# Mutating a nanobody against a DUF3221 domain-containing protein

The target was a DUF3221 domain-containing protein from Eubacteriales.

Target sequence: MAYGLINFFNDKNNVTFNAVIVEVKENSILVTPEEGSNELKSADLIVVSIREKTKIIDENKNKLAITDLKENQKVVIYYDGLIAESYPAQILNCHKIKLVS

Starting nanobody, numbered sequentially along the chain: DVQLVESGGGLVQPGGSLRLSCAYSGSGAILYAADWYRQAPGKERELVAGILVVSSTGADSTNYADSVKGRFTISRDSAKNTVYLQMNSLKPEDTAVYYCNAFVLRGGRIRNYWGQGTQVTVSS

Backbone model:
């Protein structure tokens, strides 16, 4: 029985946190969670993978590309609530990144 | 603990094909995501292909480096606990050590594991 798989891949799980971009890479961003977030208790630095499914938007819901993101910008990360234990920690299933500006 | 075993590398002529396998083991191990990387001598390691398992749609999410798009295909067979990289239309520039990086859910935690690497050589 695949209980773990079913619970793990709950696509309706929409966990969010505010973060600041530390670095932009070709297929990911490195972020630090803002103070007060639960994610900061897990890790100071988190790599957020950007995949074809990942939507990047601004506050007006306009589509952005990863090349529109810059260091020190504030973002909201929308993900499945799971953070992989690597160094740095990783979010592999991020469905949306919202630029707050 | 989870074990990763890569296989399927070798020597092949330009235009040929190879299929790499990355088998993971361990009681209760469930694949969450996997990436194939490669590193040629004197070059930095680069991402080749990735697969994210998405249960809500039943369809996996895949991505590829521009240099391999259309020639390489990442896939998985959950019954065999294996991730594959099908490499077609191989070029000398594809010569590298290929590494599997798997993210495995076990006991409510996601951890990543690296294989030892398998050599692919494309030469006449």
């Amino acid at each position: 029985m695949a209980y773990g798989l079913i619970n793990f891949f709950n696509d309706k799980n929409n966990v969010t946190f505010n973060a600041v971009i530390v670095e932009v890479k070709e297929n990911s961003i490195l972020v630090t969670p803002e103070e007060g977030s639960n994610e900061l208790k897990s890790a100071d630095l988190i790599v957020v993978s950007i995949r074809e499914k990942t939507k990047i938007i601004d506050e007006n819901k306009n589509k952005l590309a990863i090349t529109d993101l810059k260091e020190n910008q504030k973002v909201v990360i929308y993900y499945d609530g799971l953070i992989a234990e690597s160094y740095p920690a990783q979010i592999l299933n991020c469905h949306k990144i919202k630029l707050v500006s | 603990d989870v074990q990763l075993v890569e296989s399927g590398g070798g020597l092949v002529q330009p235009g040929g094909s190879l299929r790499l396998s990355c088998a993971y083991s361990g009681s209760g191990a469930i694949l969450y995501a996997a990436d194939w990387y490669r590193q040629a001598p004197g070059k930095e390691r680069e991402l080749v292909a990735g697969i994210l398992v998405v249960s809500s749609t039943g369809a996996d999410s895949t991505n590829y480096a521009d240099s391999v798009k259309g020639r390489f295909t990442i896939s998985r067979d959950s019954a065999k606990n294996t991730v594959y990289l099908q490499m077609n239309s191989l070029k000398p520039e594809d010569t590298a050590v290929y590494y599997c990086n798997a993210f495995v859910l076990r006991g409510g935690r996601i951890r990543n594991y690296w294989g030892q690497g398998t050599q692919v050589t494309v030469s006449s």

All structures and binding outcomes here are predictions, with no experimental measurements behind them.

## The binder's loops around target Leu92

According to the prediction, mutating the binder's leucine 52 to arginine and arginine 109 to glycine made it worse at holding the target. In the starting template, Leu52 of CDR2 lay against target Arg51, Leu92 and Asn93, while Arg109 of CDR3 formed a salt bridge with target Glu85. The mutant could not be placed reliably. Putting a positive charge beside Arg51 or removing one beside Glu85 could each have been responsible.

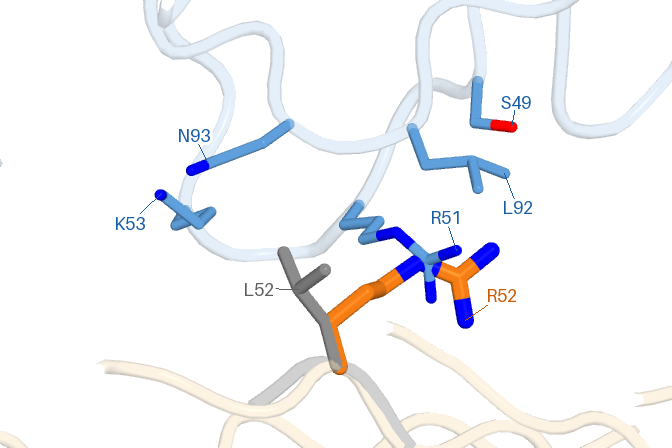
Leucine 52 to arginine, overlaid on the template's pose, with the old side chain gray, the new one orange and target residues including Arg51, Leu92 and Asn93 blue. Here and below, any dashes link polar atoms that lie close in one sampled model; a bond that most other predictions lack is treated as absent in the text.

Relative to the template, tyrosine 32 to phenylalanine with leucine 52 to phenylalanine weakened the predicted interaction. Tyr32, in CDR1, nestled against target Phe8, Leu82 and Leu92 and hydrogen-bonded to Asp80. Phenylalanine lacks the hydroxyl suited to that bond, and a second ring at 52 may have crowded the same patch. No dependable complex emerged.

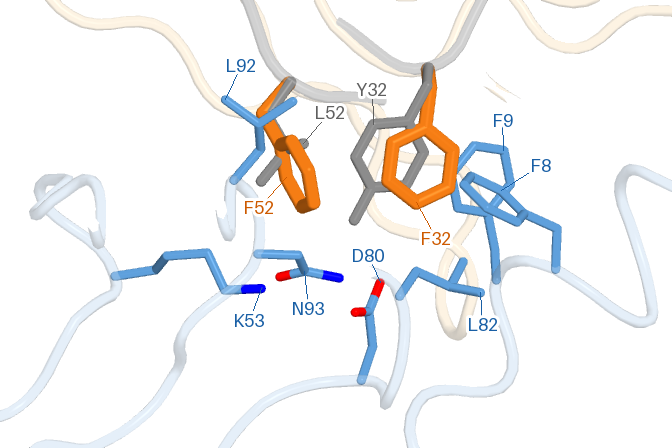
Tyrosine 32 and leucine 52 to phenylalanine, overlaid on the template's pose near target Asp80, Leu82 and Leu92.

For binding the target, tyrosine 32 to tryptophan with serine 55 to glycine presumably left the mutant inferior to the template. Its position was uncertain. The larger indole may not have fitted where tyrosine reached target Asp80, while glycine removed the side chain resting on target Phe9 and could have loosened CDR2.

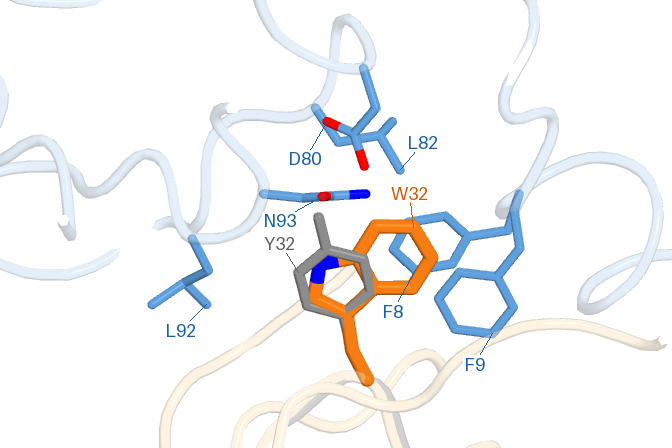
Tyrosine 32 to tryptophan, superimposed on the template's pose beside target Phe8, Asp80, Leu82 and Leu92.

## Target Glu85, Phe8 and Phe9

With arginine 109 to asparagine, the binder was predicted to grip the target less well. This single mutation was enough to leave the complex poorly defined. Asparagine is short and neutral, so it probably could replace neither arginine's reach nor its salt bridge to target Glu85.

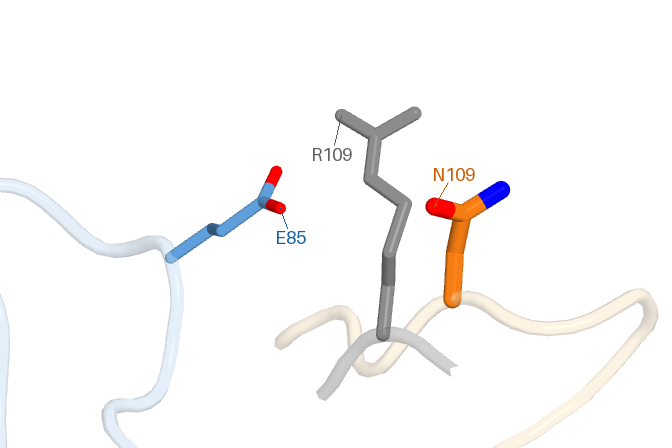
Arginine 109 to asparagine, overlaid on the template's pose opposite target Glu85.

Valine 53 to leucine with serine 55 to arginine gave a binder computed to be worse at holding the target. Both original side chains were compact and leaned on target Phe9. Enlarging them together may have overfilled that space, though without a trustworthy placement this remained an inference.

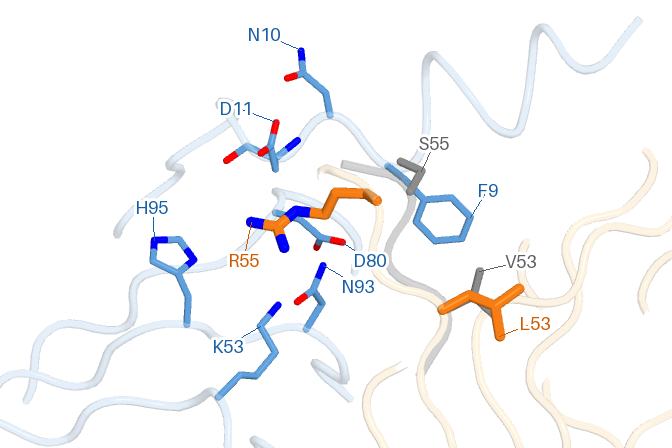
Valine 53 to leucine and serine 55 to arginine, superimposed on the template's pose near target Phe9, Asn10 and Asp11.

Compared with the template, alanine 33 to glutamine with leucine 105 to methionine made the modelled interaction weaker. Ala33 had only grazed target Arg51 and Leu92, and Leu105 had rested on target Phe8. The mutant found no convincing position. Glutamine may have needed too much room, or flexible methionine may have matched the ring less well.

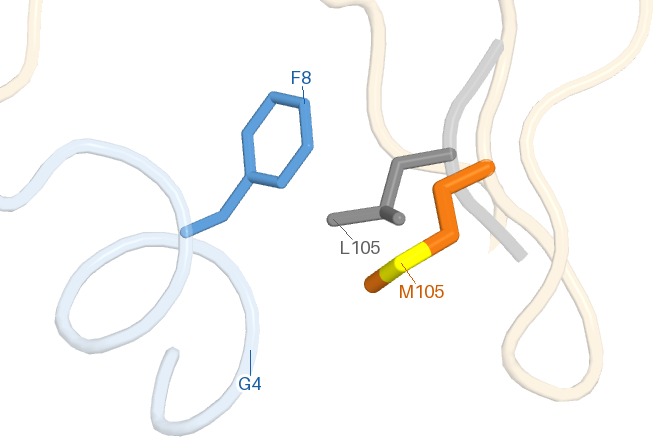
Leucine 105 to methionine, overlaid on the template's pose beside target Gly4 and Phe8.

Isoleucine 110 to leucine with arginine 111 to glutamate presumably made an inferior binder. Ile110 had covered target Leu82 and Ala84 while its backbone hydrogen-bonded to that of Glu85, a residue Arg111 just brushed. The mutant's placement was doubtful. Glutamate could have repelled Glu85, and leucine lacks the beta branching that favors an extended backbone.

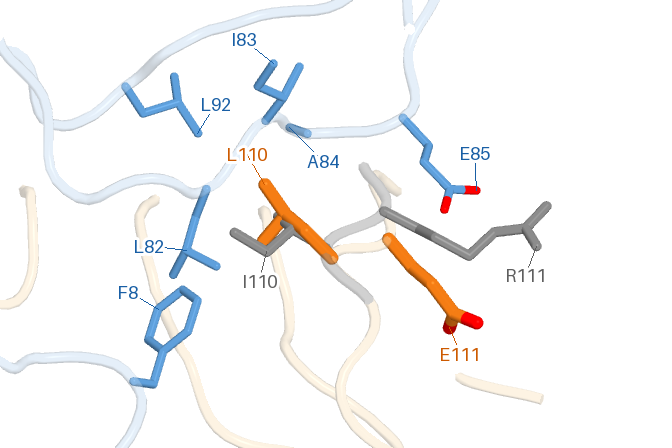
Isoleucine 110 to leucine and arginine 111 to glutamate, superimposed on the template's pose near target Leu82, Ala84 and Glu85.

## The surface around target Leu82 and Leu92

With leucine 52 to phenylalanine and isoleucine 110 to glutamine, the predicted grip was poorer. The mutations put extra bulk by target Arg51 and Leu92 and a polar amide by the nonpolar Leu82 and Ala84. Either might explain why the binder no longer settled clearly on the target.

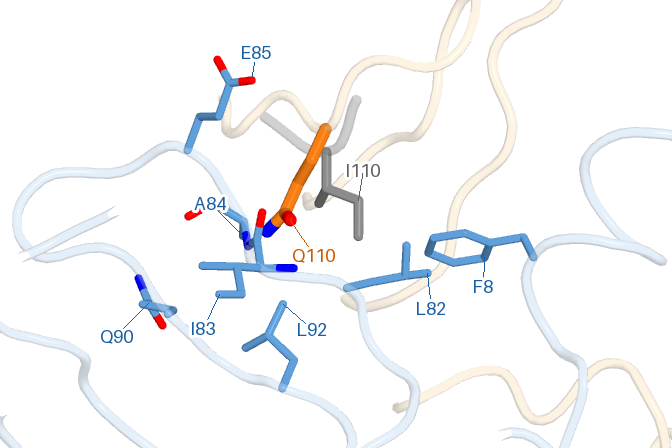
Isoleucine 110 to glutamine, overlaid on the template's pose beside target Leu82, Ala84 and Glu85.

The prediction for leucine 31 to lysine with leucine 52 to glutamine was again a weaker hold. Leu31 had made only glancing contact with target Phe9, whereas Leu52 sat squarely against Arg51, Leu92 and Asn93. No reliable arrangement was found, perhaps because longer, polar side chains suited these partly hydrophobic surroundings poorly.

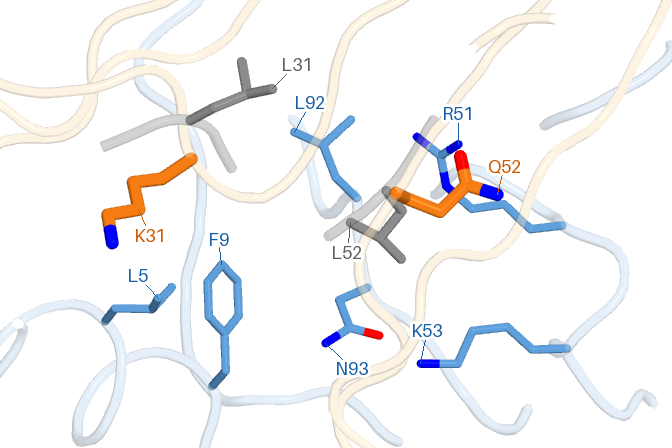
Leucine 31 to lysine and leucine 52 to glutamine, superimposed on the template's pose near target Phe9, Arg51 and Leu92.

Against the template, tyrosine 32 to glutamate with isoleucine 110 to valine weakened the computed interaction, and the binding geometry became uncertain. Valine only trimmed a carbon from the side chain facing target Leu82 and Ala84. Glutamate was the likelier culprit, since it removed the ring and brought a negative charge toward target Asp80. None of the mutations so far was carried forward.

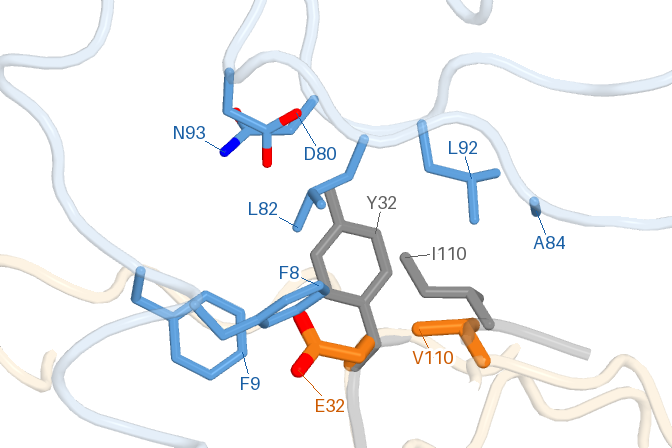
Tyrosine 32 to glutamate and isoleucine 110 to valine, overlaid on the template's pose near target Asp80, Leu82 and Ala84.

## CDR2 and target residues 8 to 11

In predicted binding, serine 55 to proline made the mutant far superior to the template. Serine had touched target Phe9, and proline engaged both Phe8 and Phe9. Its compact nonpolar ring suits aromatic faces and may also have steadied CDR2, which neither glycine nor arginine would do in the same way. This mutant became the template.

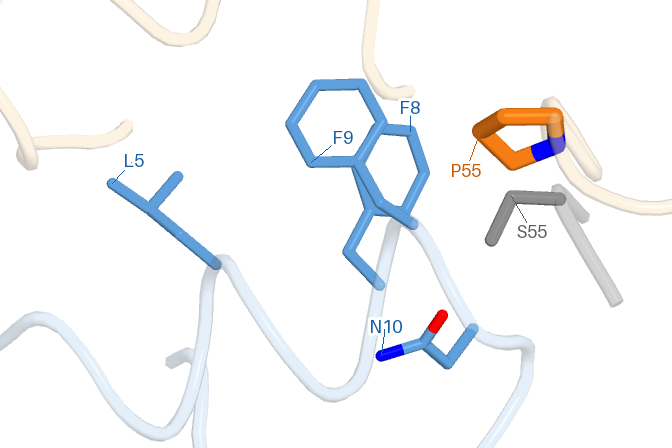
Serine 55 to proline, beside target Leu5, Phe8 and Phe9.

With isoleucine 51 to tyrosine and serine 56 to asparagine, the binder was expected to grip less well. Binder residue 51 skimmed target Arg51 both before and after. Ser56 had lightly touched target Phe9 and Asp11, and Asn56 instead hydrogen-bonded to target Asn10. These contacts did not explain the decline, and both mutations were dropped.

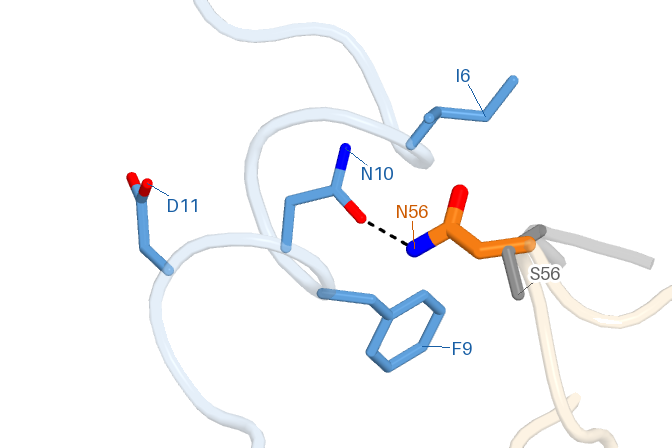
Serine 56 to asparagine, near target Phe9, Asn10 and Asp11.

According to the prediction, serine 56 to lysine with asparagine 112 to serine made the binder better at holding the target. Lys56 lay against target Asn10 and Asp11, where its length and positive charge plausibly helped, although no salt bridge appeared. Ser112 kept asparagine's faint contact with target Glu85 and Ser86. The credit could not be divided, and both mutations entered the template.

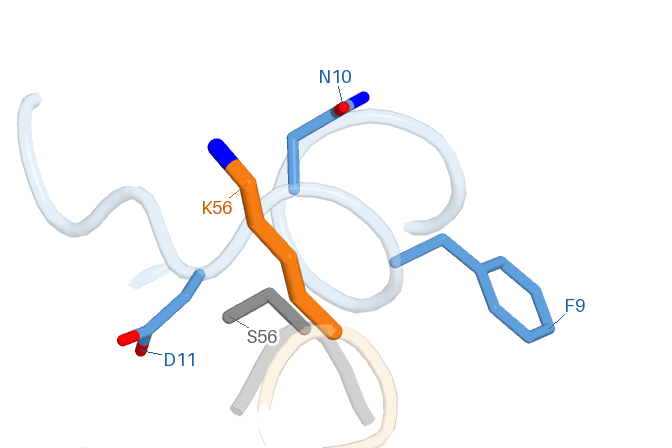
Serine 56 to lysine, with target Phe9, Asn10 and Asp11.

## The region of target Arg51, Asp80 and Asn93

Relative to that template, leucine 52 to alanine with isoleucine 110 to valine strengthened the predicted interaction. Ala52 still touched target Arg51 but gave up Leu92 and Asn93. Val110 preserved the contacts with target Leu82 and Ala84 and the backbone bond to Glu85.

The binder also shifted. Its Tyr32 gained contact with target Asn93, its Val53 backbone hydrogen-bonded to that residue, and its Pro55 met target Asp80. In exchange, Tyr32 and Pro55 left target Phe8, and Val54 left target Asp11. A smaller residue at 52 may have let the loops settle closer, consistent with the poorer mutants carrying arginine, phenylalanine or glutamine there, but position 52 was never changed alone. Both mutations were kept. Valine's success in this pairing also cast more suspicion on glutamate 32 in the earlier one.

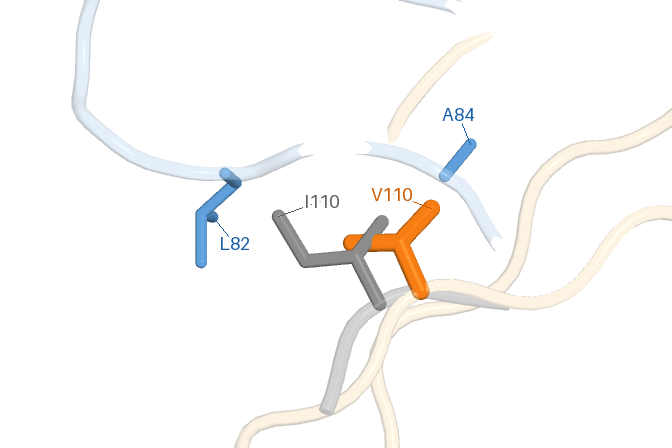
Isoleucine 110 to valine, beside target Leu82 and Ala84.

Tyrosine 32 to phenylalanine with aspartate 35 to glutamate presumably made the binder far inferior to the new template. Tyr32 now hydrogen-bonded to target Asp80 and Asn93, and Asp35 formed a salt bridge with target Arg51. The mutant had no well-defined position. Losing the hydroxyl or lengthening the acid could each have upset this closely fitted polar network.

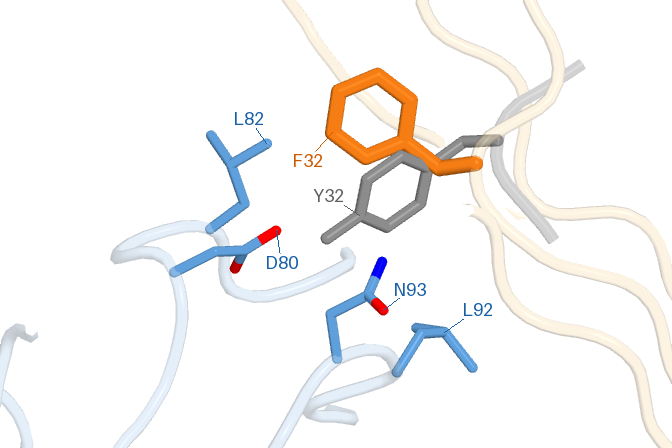
Tyrosine 32 to phenylalanine, overlaid on the template's pose among target Asp80, Leu82, Leu92 and Asn93.

## CDR3 along target residues 84 to 92

With arginine 109 to alanine, the modelled grip was much worse. The salt bridge to target Glu85 dwindled to a marginal touch, and a new contact between binder Leu105 and target Phe9 did not compensate. Together with the asparagine and glycine mutants, this pointed to a need for a long, positive side chain here.

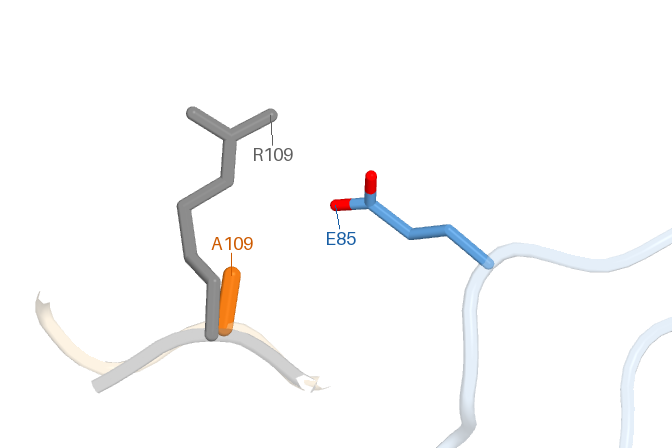
Arginine 109 to alanine opposite target Glu85, with the template overlaid on the mutant's pose.

Phenylalanine 103 to tyrosine with serine 112 to asparagine left the binder worse at holding the target, according to the prediction. Tyr103 stayed against target Ala84 and Leu92 and turned the contact with Gln90 into a hydrogen bond, but Asn112 lost the contact that serine by now made with target Ser86. Binder Ile30 picked up target Gly4 and Leu5, and binder Leu105 picked up Phe8. Meanwhile Arg109 lost its salt bridge, and Val110 lost both target Ala84 and its backbone bond to Glu85. Those losses along CDR3 probably outweighed the gains, whichever mutation caused them.

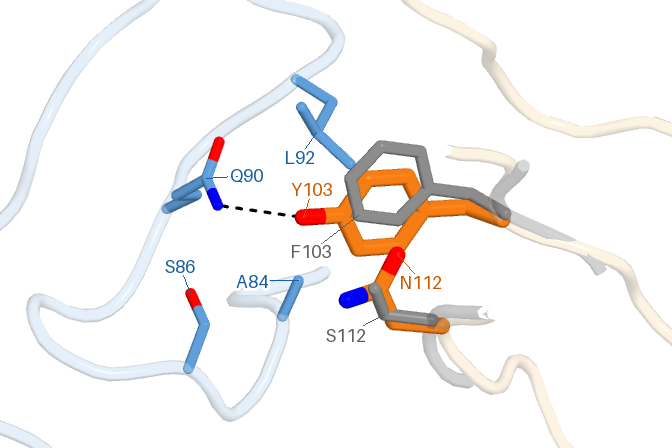
Phenylalanine 103 to tyrosine and serine 112 to asparagine near target Ala84, Ser86, Gln90 and Leu92, with the template overlaid on the mutant's pose.

Compared with the template, phenylalanine 103 to proline greatly weakened the predicted interaction, and no credible complex remained. The phenyl ring had spanned target Ala84, Gln90 and Leu92. Proline could hardly cover that area and, lacking a backbone NH, may also have distorted the base of CDR3.

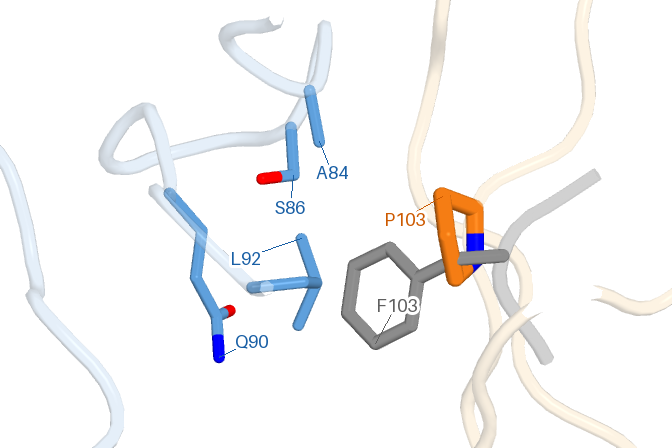
Phenylalanine 103 to proline, superimposed on the template's pose near target Ala84, Gln90 and Leu92.

## The whole interface

The best design combined leucine 52 to alanine, serine 55 to proline, serine 56 to lysine, isoleucine 110 to valine and asparagine 112 to serine. It was predicted to bind far better than the starting nanobody, with a confidently modelled interface.

Final sequence: DVQLVESGGGLVQPGGSLRLSCAYSGSGAILYAADWYRQAPGKERELVAGIAVVPKTGADSTNYADSVKGRFTISRDSAKNTVYLQMNSLKPEDTAVYYCNAFVLRGGRVRSYWGQGTQVTVSS

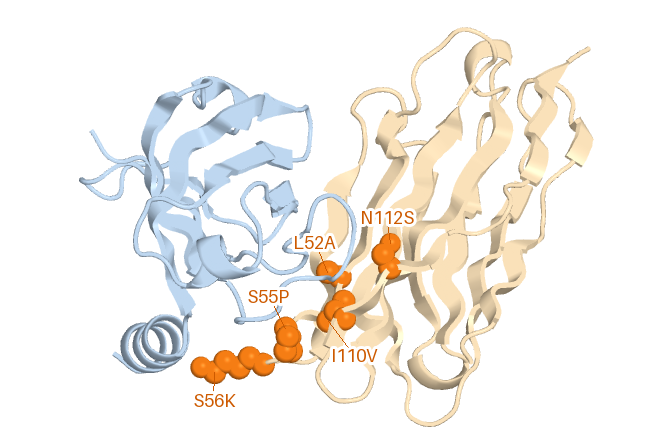
The final complex, with the target pale blue, the binder pale orange and the side chains that differ from the start as orange spheres.

The predictions favored a binder that covered the target's Leu82, Ala84 and Leu92 and paired with the polar groups around them. On the binder, that meant phenylalanine at 103, a beta-branched hydrophobic residue at 110 with its backbone bonded to target Glu85, and tyrosine at 32 reaching target Asp80 and Asn93. Arg109 had the clearest support among the charges, and Arg111 joined it in bridging to Glu85, while binder Asp35 paired with target Arg51.

In CDR2, the predictions favored proline at 55 and, less directly, a small residue at 52. Pro55 ended up against target Asp80 and Asn93 rather than the phenylalanines it first met, and Lys56 was no longer a clear contact. Binder framework residues 47, 60 to 64 and 66 also met target Glu26, Asn27 and Arg51 to Lys53, but were never mutated.

The predictions argued most clearly against a short, neutral residue at binder position 109 or proline at 103. From paired mutations only, they also discouraged replacing Tyr32, putting long or bulky side chains at 52, and bringing acids toward target Asp80 or Glu85. An extra hydrogen bond was not favored when it came with the loss of CDR3's contacts to Glu85.